Researcher: The target is 2-succinyl-6-hydroxy-2,4-cyclohexadiene-1-carboxylate synthase.

Target sequence: MEKIKIFRNTLKLRNIDMFYLDTRTEKTAIICLHGMYGRAETWQAFIQNYGTKYRIISPDQRGHGLTSKPKEPYTIKIMAEDIVELLKALKLQAAILVGHSMGGGIAAYLAANYPEYIKALAILDKSPTNLNATNKLSIDRNTLIDPLTGNWPLPFATLTEATSFIKSASCSDLEYTYFMNSLMETSSGYKMMFDSKAMASIFLNSLDFWDILSRIKCLTMIVRSSSHEGIPNEDFKRMEACLKNHLAFEMSNKDHNVHLSNKEEFYTCFDKFLSSI

Starting minibinder: MKKKDKKKNKKFAKQASKILKEIRKIGSGNPDYREILSLVYELFFLMVNRSDDEETKKRIDEVRKELEPLLEKRDNPYYKELKKLLGRLFKLSV

This is the structural model for those sequences.
Amino acid sequence: MEKIKIFRNTLKLRNIDMFYLDTRTEKTAIICLHGMYGRAETWQAFIQNYGTKYRIISPDQRGHGLTSKPKEPYTIKIMAEDIVELLKALKLQAAILVGHSMGGGIAAYLAANYPEYIKALAILDKSPTNLNATNKLSIDRNTLIDPLTGNWPLPFATLTEATSFIKSASCSDLEYTYFMNSLMETSSGYKMMFDSKAMASIFLNSLDFWDILSRIKCLTMIVRSSSHEGIPNEDFKRMEACLKNHLAFEMSNKDHNVHLSNKEEFYTCFDKFLSSI
Amino acid sequence: MKKKDKKKNKKFAKQASKILKEIRKIGSGNPDYREILSLVYELFFLMVNRSDDEETKKRIDEVRKELEPLLEKRDNPYYKELKKLLGRLFKLSV
């Protein structure tokens, strides 16, 4: 299989410096948006599979990877506006968006509010429902702690310490790999490339996006895992009812990483989506 | 937030993270899992990041009341272990 050439780039946006992967072809662009704790590199297999036919662009979103980690609130709107600035700077129109989890919500916001930039949308294992009321509470945003990662013993002194800890903290081999993709060696030891306070801020600012979903007009692919953890049955049916133009798929594997757990199965579904645009 | 409250919250956060990981491992695939995990994550978030205001205290109590019926629903091996883990968490928060 031919290796796809990938350029690693940094772009100065209004409020952040954004790192992104770009294949830099003259082909139709697919924008890949990672989930929480992730980074652009989680899309490598996707880039290798689709890069011959499409220009693939995969940013590190704010608070993640090599992109800036501002202290500002991490809302769906603010994070989507970072992507609009990227699209404008690259002079892209009619792009295809693929968003996983958190990235799915951001991609949906873009498709609803900036339809002139968006040709089609894929939402991977993300329900529009927000089940908590934390965004209504007076919580000190300067001292936020992410319950999942906020107490990790960073920096890890050695690579062995890092791998052992992250393995024990992960619920699956894919989740382990996902966290390991964010591991970075520094002069002080091993740190994570995501900002744990930013992760807590993303949760704190979570909102329902059912109204956003109902306004999307472009062809939309929705995908869930067989666990139904990301998109429960009632939400899946409601998403199909809200979307004017859609394809719906369920992956045979229960893992939340629906684009990674069985790549051939996912690419078969994604090919159907692409042929329907 | 007072220095004593910060130290208590940090110690709680360490214990809560361990409990949350175990809940994620045993709950996956359960029909109530998403609702339980969402409520448990919110509870941990509020207890770790809480202030002394009455709105936060009220929401913590509401989350506990919403969890209790879900924990008593079924004779499921994962359900029993989940109830045990949450019991440990509530002892830490007192």
């Amino acid at each position: 299989m031919e290796k796809i050439k990938i350029f690693r780039n940094t772009l100065k946006l209004r409020n952040i410096d954004m790192f992104y992967l770009d294949t830099r072809t003259e082909k139709t662009a697919i924008i890949c948006l990672h989930g929480m704790y992730g980074r652009a590199e989680t899309w490598q297999a996707f880039i290798q599979n689709y890069g011959t036919k499409y220009r693939i662009i995969s940013p590190d979103q704010r608070g993640h990877g090599l992109t800036s980690k501002p202290k500002e609130p991490y809302t769906i709107k603010i994070m989507a506006e970072d992507i609009v600035e990227l699209l404008k700077a690259l002079k892209l129109q009619a792009a295809i968006l693929v968003g996983h989890s958190m990235g799915g919500g951001i991609a949906a916001y873009l498709a609803a509010n900036y339809p002139e930039y968006i040709k089609a949308l894929a939402i991977l294992d993300k329900s529009p429902t927000n089940l908590n009321a934390t965004n209504k509470l007076s919580i000190d945003r300067n001292t936020l702690i992410d319950p999942l990662t906020g107490n990790w013993p960073l920096p890890f002194a050695t690579l062995t310490e890092a791998t052992s800890f992250i393995k024990s903290a992960s619920c699956s081999d894919l989740e382990y790999t996902y966290f390991m993709n964010s591991l970075m060696e520094t002069s002080s030891g091993y740190k994570m490339m995501f900002d744990s306070k930013a992760m807590a801020s993303i949760f704190l600012n979570s909102l329902d996006f059912w109204d956003i979903l109902s306004r999307i007009k472009c062809l939309t692919m929705i995908v869930r895992s067989s666990s139904h953890e990301g998109i429960p049955n009632e939400d899946f049916k409601r998403m199909e009812a809200c979307l004017k133009n859609h394809l719906a798929f369920e992956m045979s594997n229960k893992d939340h990483n629906v684009h990674l757990s069985n790549k051939e199965e996912f690419y078969t579904c994604f090919d159907k989506f692409l042929s329907s645009i | 937030m007072k220095k004593k409250d910060k130290k208590k919250n940090k110690k709680f956060a360490k214990q809560a993270s361990k409990i949350l990981k175990e809940i994620r491992k045993i709950g996956s695939g359960n029909p109530d899992y998403r609702e339980i995990l969402s409520l448990v994550y919110e509870l941990f978030f509020l207890m770790v990041n809480r202030s002394d205001d009455e709105e936060t205290k009220k929401r913590i109590d509401e989350v506990r009341k919403e969890l209790e019926p879900l924990l008593e629903k079924r004779d499921n091996p994962y359900y029993k272990e989940l109830k045990k883990l949450l019991g440990r968490l509530f002892k830490l928060s007192v």

Modeller: All structures and changes in binding here are computed predictions, unconfirmed by measurement.

Researcher: What happens with binder substitutions Tyr33Lys and Phe45Met in helix 2, plus Asn49His in the following loop?

Modeller: The mutant ranks about the same, so the start remains the running best. Lys33 adds a salt bridge to target Glu229, while Met45 keeps part of the ring's hydrophobic packing. His49 trades a hydrogen bond to the target's Ile145 backbone for one to Thr143. With other hydrogen bonds lost elsewhere, gains and losses may cancel.

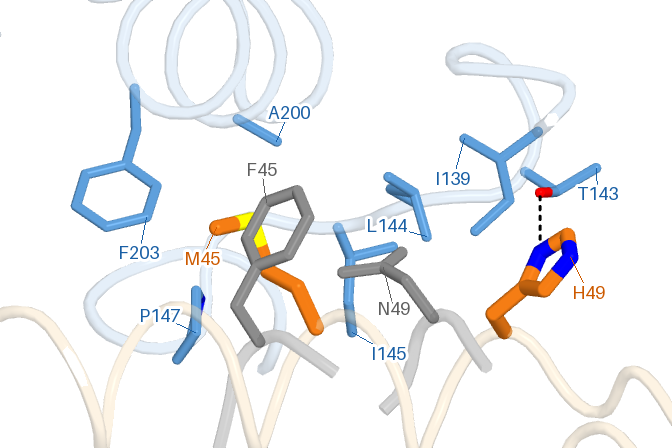
Phe45Met and Asn49His near target Thr143, Ile145 and Phe203, with old side chains gray, new ones orange and target residues blue. Throughout, dashed lines are the polar contacts of just the one model drawn; the text counts only contacts that most of the models share.

Researcher: And Gly29Met in the first loop, with Glu42Ala in helix 2?

Modeller: That pair ranks worse. Position 29 hardly meets the target either way. Glu42 lay against target Asn132 and Thr134 and hydrogen-bonded to the Ala133 backbone, whereas alanine only rests against Ala133. Losing that polar reach may hurt, though the two substitutions are not separated.

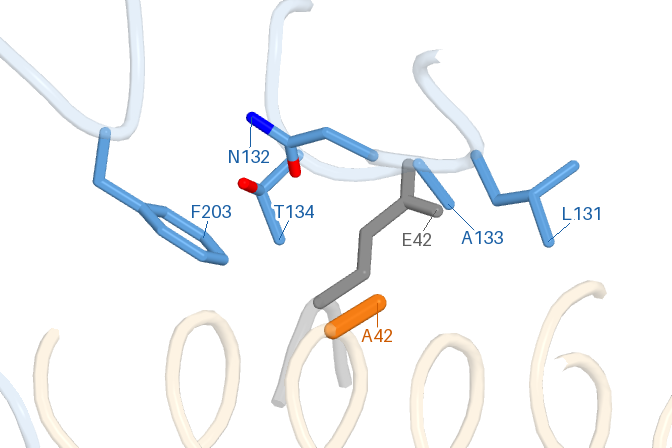
Glu42Ala beside target Asn132, Ala133 and Thr134.

Researcher: What about Lys21Ala, Tyr41Lys and Arg59Val, in helices 1, 2 and 3?

Modeller: Far worse, with no reliable placement of the binder. Lys21 contacted target Ser168 and Ala169, and Arg59 met target Ala133 and Leu137. Tyr41 hydrogen-bonded to target Asp146 while lying against Pro147 and Phe203. A charge may suit that partly nonpolar site poorly, but any of the three could be responsible.

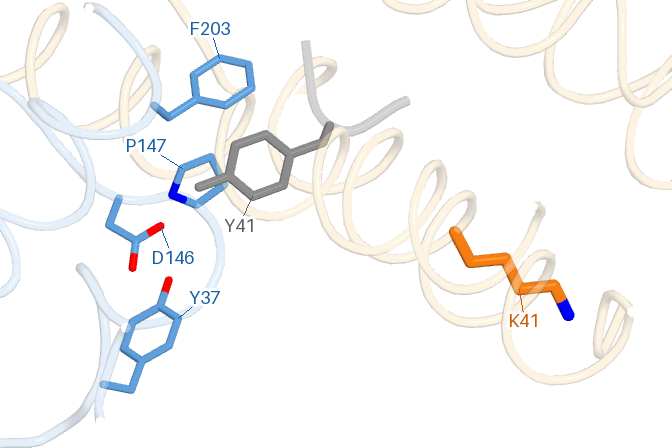
Tyr41Lys laid onto the earlier pose, near target Asp146, Pro147 and Phe203.

Researcher: How do Arg34Leu in helix 2 and Arg59Ile in helix 3 fare?

Modeller: They rank far worse, and the bound arrangement is uncertain. Arg34 hydrogen-bonded to the target's Glu229 backbone and touched Pro232. Leucine's side chain cannot make that bond, and isoleucine may not reach target Ala133 and Leu137 as Arg59 did.

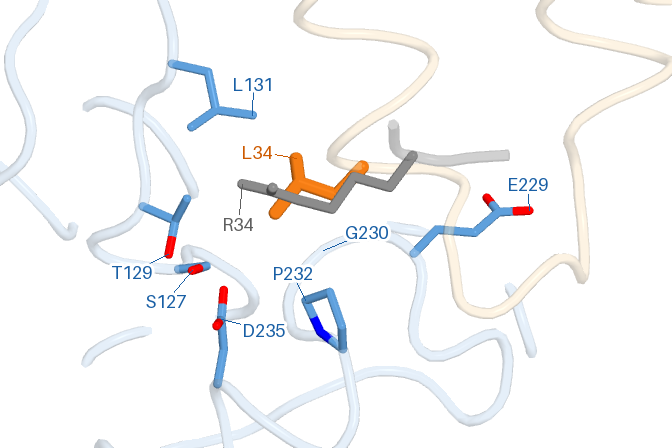
Arg34Leu near target Glu229, Pro232 and Asp235.

Researcher: Take Lys21Tyr and Arg24Met in helix 1, with Phe44Tyr in helix 2.

Modeller: This mutant ranks far worse and has no dependable pose. Methionine cannot reproduce Arg24's salt bridge to target Glu175, a plausible cost. The tyrosines also bring a bulky ring near target Ser168 and a hydroxyl near Pro147, so the cause stays open.

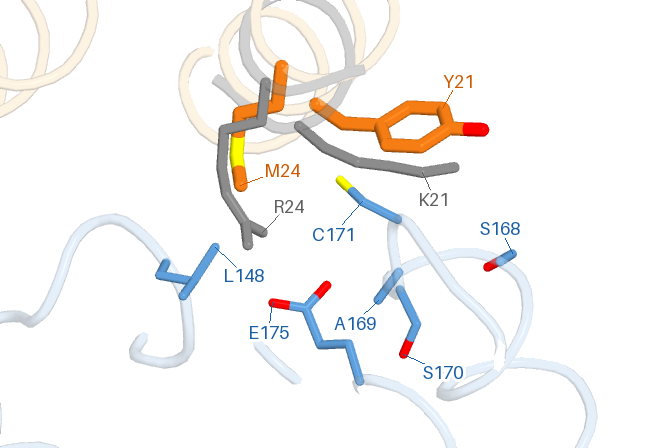
Lys21Tyr and Arg24Met laid onto the earlier pose, near target Ser168, Cys171 and Glu175.

Researcher: What comes of Ser17Tyr and Leu20Phe in helix 1, together with Phe45Leu?

Modeller: The ranking is essentially unchanged, and the start stays the running best. Tyr17 replaces a hydrogen bond to target Asn151 with one to Trp152 and adds packing. Phe20 keeps leucine's contacts with target Pro147 and Leu148. Leu45 retains only target Phe203 from its hydrophobic patch, perhaps offsetting the gains on helix 1.

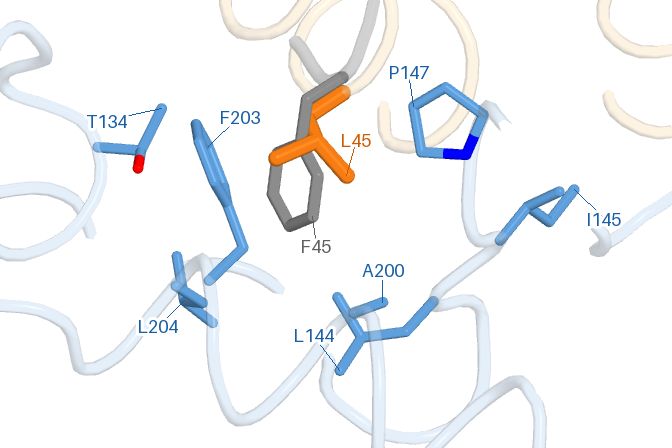
Phe45Leu among target Pro147, Ala200, Phe203 and Leu204.

Researcher: And Asn9Lys with Lys21Thr, both in helix 1?

Modeller: This ranks better and becomes the running best. Asn9 had no stable partner, but the longer lysine hydrogen-bonds to both the side chain and backbone of target Thr143. Thr21 gives up a bond to the target's Ser168 backbone. Elsewhere, binder Ala13 meets target Ile145 and the binder's Gly29 backbone bonds to target Glu229. The new contacts may outweigh the loss, though neither substitution is tested alone.

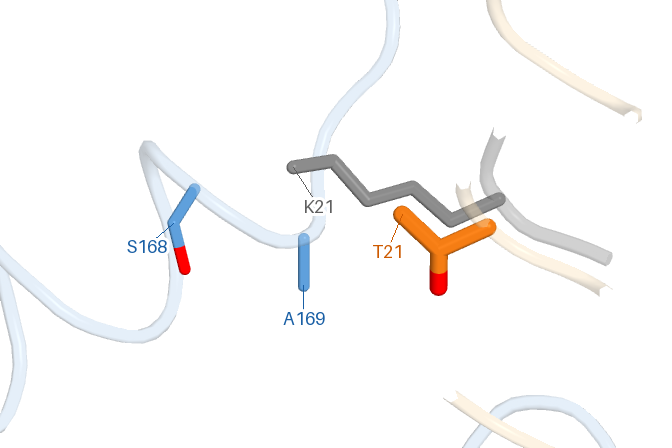
Lys21Thr beside target Ser168 and Ala169.

Researcher: On that design, what about Lys14Arg in helix 1, Tyr33Lys, and Ser51Gln in the second loop?

Modeller: It ranks about level and is not carried forward. Lys33 again forms a salt bridge with target Glu229, but Arg14 largely loses lysine's contact with target Asn151. Gln51 rests against target Asp140 instead of bonding to the Ser138 backbone. Neither mutant with that added salt bridge shows a net gain.

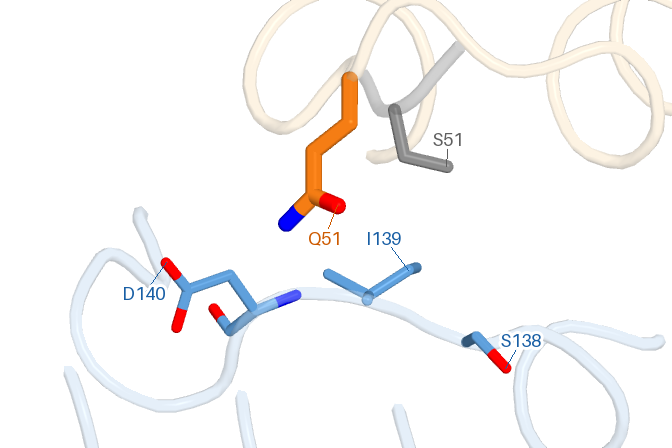
Ser51Gln near target Ser138, Ile139 and Asp140.

Researcher: How about Arg24Thr and Arg34His, with Asp53Tyr in the second loop?

Modeller: These rank far worse, leaving no trustworthy pose. Asp53 only grazed target Ser138, whereas Arg24 paired with target Glu175 and Arg34 reached target Glu229. Shortening the arginines and removing most of their charge seems the likelier cause.

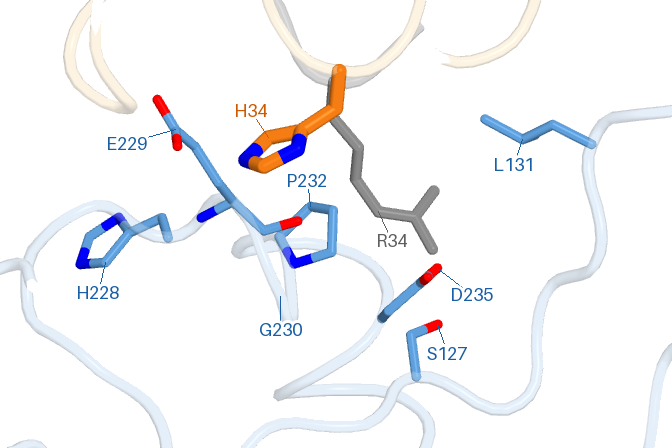
Arg34His laid onto the earlier pose, near target Glu229, Pro232 and Asp235.

Researcher: What do Ala13Glu and Arg24Gln do in helix 1?

Modeller: The mutant ranks far worse, and its contacts cannot be assigned with confidence. Glutamine is polar but lacks the charge for a salt bridge to target Glu175. Glutamate may also crowd the spot where little Ala13 sat against target Ile145 and bonded through its backbone to Asn151.

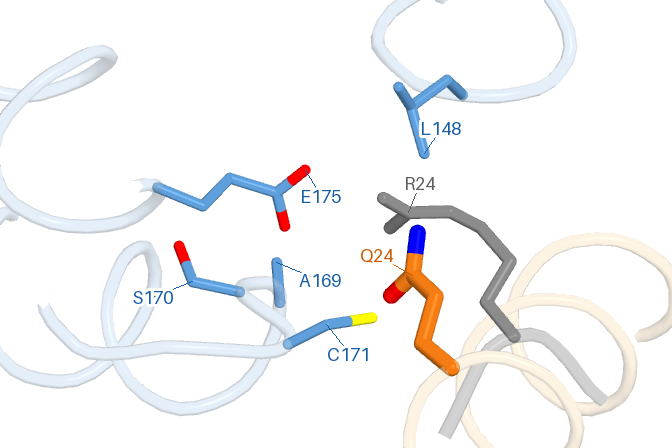
Arg24Gln laid onto the earlier pose, near target Leu148, Cys171 and Glu175.

Researcher: And Phe45Glu with Arg59Ala?

Modeller: Worse, and the binder shifts. Phe45 covered target Thr134, Pro147, Ala200, Phe203 and Leu204, while glutamate touches only Leu144. Ala59 loses arginine's packing against target Leu137, and helix 1 changes partners. Burying a carboxylate is costly, which could explain why the mutants with nonpolar methionine or leucine at 45 hold their rank and this one does not.

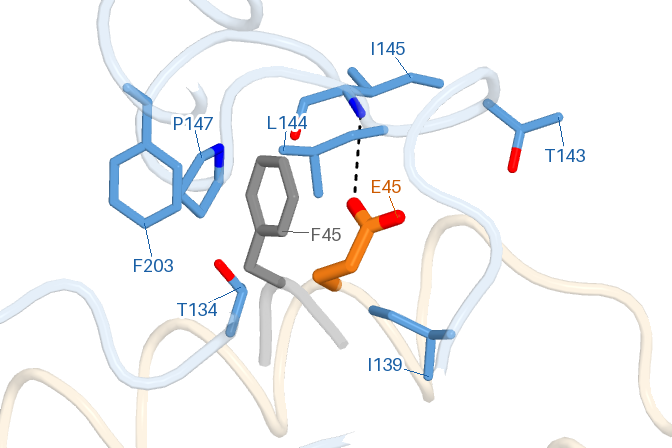
Phe45Glu near target Leu144, Pro147 and Phe203.

Researcher: Where does Tyr33Trp with Asn49Glu land?

Modeller: It ranks far worse, with no convincing bound arrangement. Asn49 touched target Leu144 and hydrogen-bonded to the Ile145 backbone. Unlike asparagine or histidine, glutamate has no side-chain hydrogen to donate, which may matter along this target loop. Tryptophan could also be too bulky where Tyr33 met target Glu229.

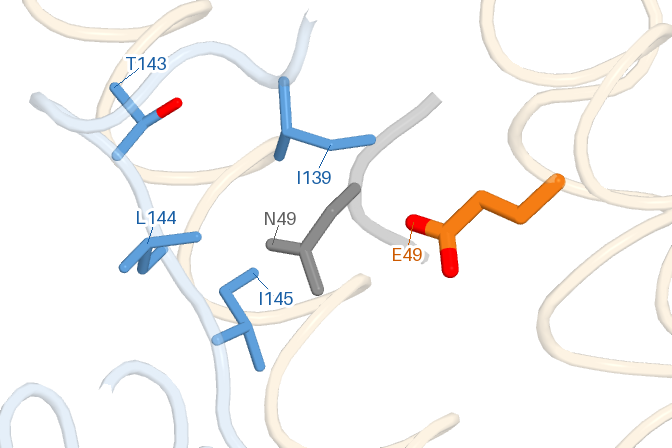
Asn49Glu laid onto the earlier pose, near target Thr143, Leu144 and Ile145.

Researcher: Consider Lys25Glu in helix 1 with Arg59Asn.

Modeller: That combination ranks far worse. Lys25 hydrogen-bonded to the target's Ser168 backbone, while glutamate merely leans on target Cys171. Asn59 scarcely reaches target Leu137, and other binder contacts with target Glu229 and Leu131 disappear. Replacing both long, positive side chains may loosen the wider interface.

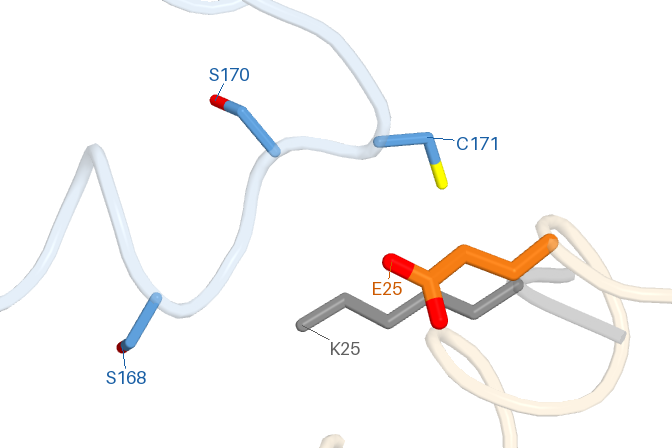
Lys25Glu beside target Ser168, Ser170 and Cys171.

Researcher: What about the loop substitutions Ser28Lys, Ser51Asp and Lys73Arg?

Modeller: The mutant ranks better, so all three join the running best. Lys28 lies against target Cys171 in place of serine's hydrogen bond to target Glu229. Asp51 loses the bond to the target's Ser138 backbone, and position 73 has no lasting contact before or after. These local changes do not explain the gain. A wider adjustment might: binder Ser38, Phe44 and Asn49 gain contacts with target Leu131, Ile145 and Ile139 respectively, although binder Lys9 loses a bond to target Thr143.

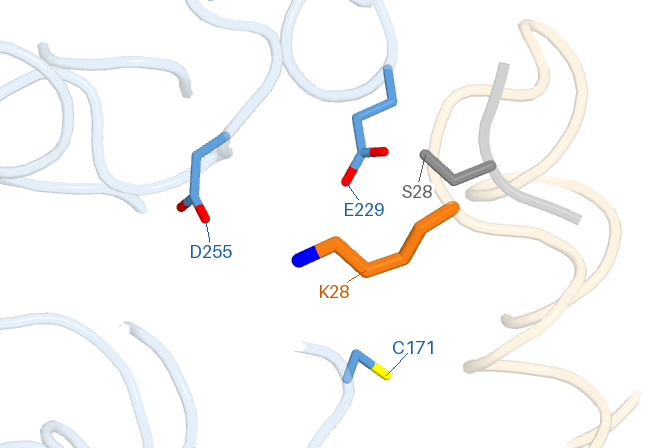
Ser28Lys with target Cys171, Glu229 and Asp255.

Researcher: And Ala13Gly in helix 1 with Gly87Asn in helix 4?

Modeller: They rank worse and are dropped. Gly13 loses alanine's backbone hydrogen bond to target Asn151, perhaps because glycine makes the helix more flexible. Position 87 has no steady target partner in either form, but an indirect effect remains possible.

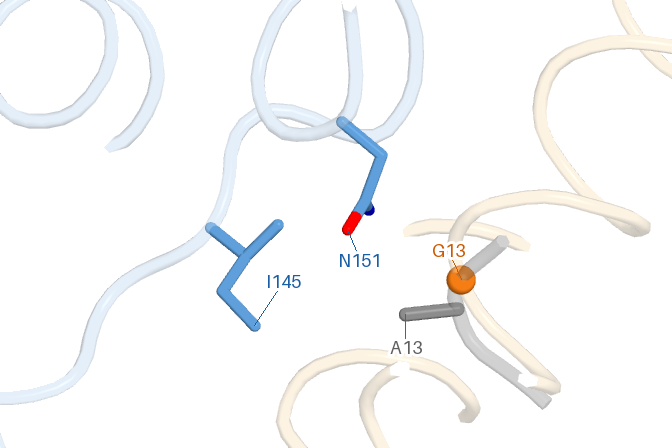
Ala13Gly near target Ile145 and Asn151.

Researcher: Which design is best overall?

Modeller: The one carrying Asn9Lys, Lys21Thr, Ser28Lys, Ser51Asp and Lys73Arg. It ranks far better than the start, and its interface is predicted with confidence.

Final sequence: MKKKDKKKKKKFAKQASKILTEIRKIGKGNPDYREILSLVYELFFLMVNRDDDEETKKRIDEVRKELEPLLERRDNPYYKELKKLLGRLFKLSV

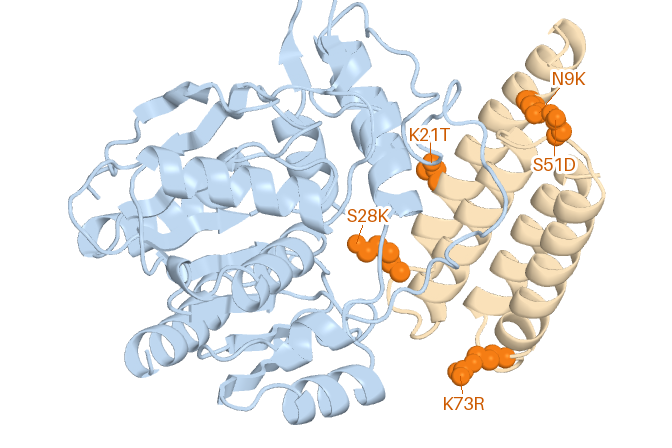
The whole final complex, with the target pale blue, the binder pale orange and side chains that differ from the start as orange spheres.

Researcher: What does this target want from a binder?

Modeller: The predictions favor a hydrophobic center, with binder Leu20, Tyr41, Phe44 and Phe45 gathered around target Pro147 and extending to Leu148, Ile145 and Phe203. Position 45 appears to need a nonpolar side chain, with methionine and leucine tolerated in combination with other substitutions.

Around that center, they favor long, positive binder side chains: Arg24 pairing with target Glu175, Arg34 with Glu229, Lys25 reaching the Ser168 backbone and Arg59 lying against Leu137. They also favor a small, helix-forming residue at binder position 13, by target Asn151, and a hydrogen-bond donor at 49, by target Thr143.

The changes to avoid are replacing those arginines, putting lysine at 41 or glycine at 13, and placing glutamate at 13, 25, 45 or 49. Each warning is an inference, since every mutant combines substitutions. The predicted gains come from adjusting the edges of the interface while keeping the hydrophobic center and those arginines intact.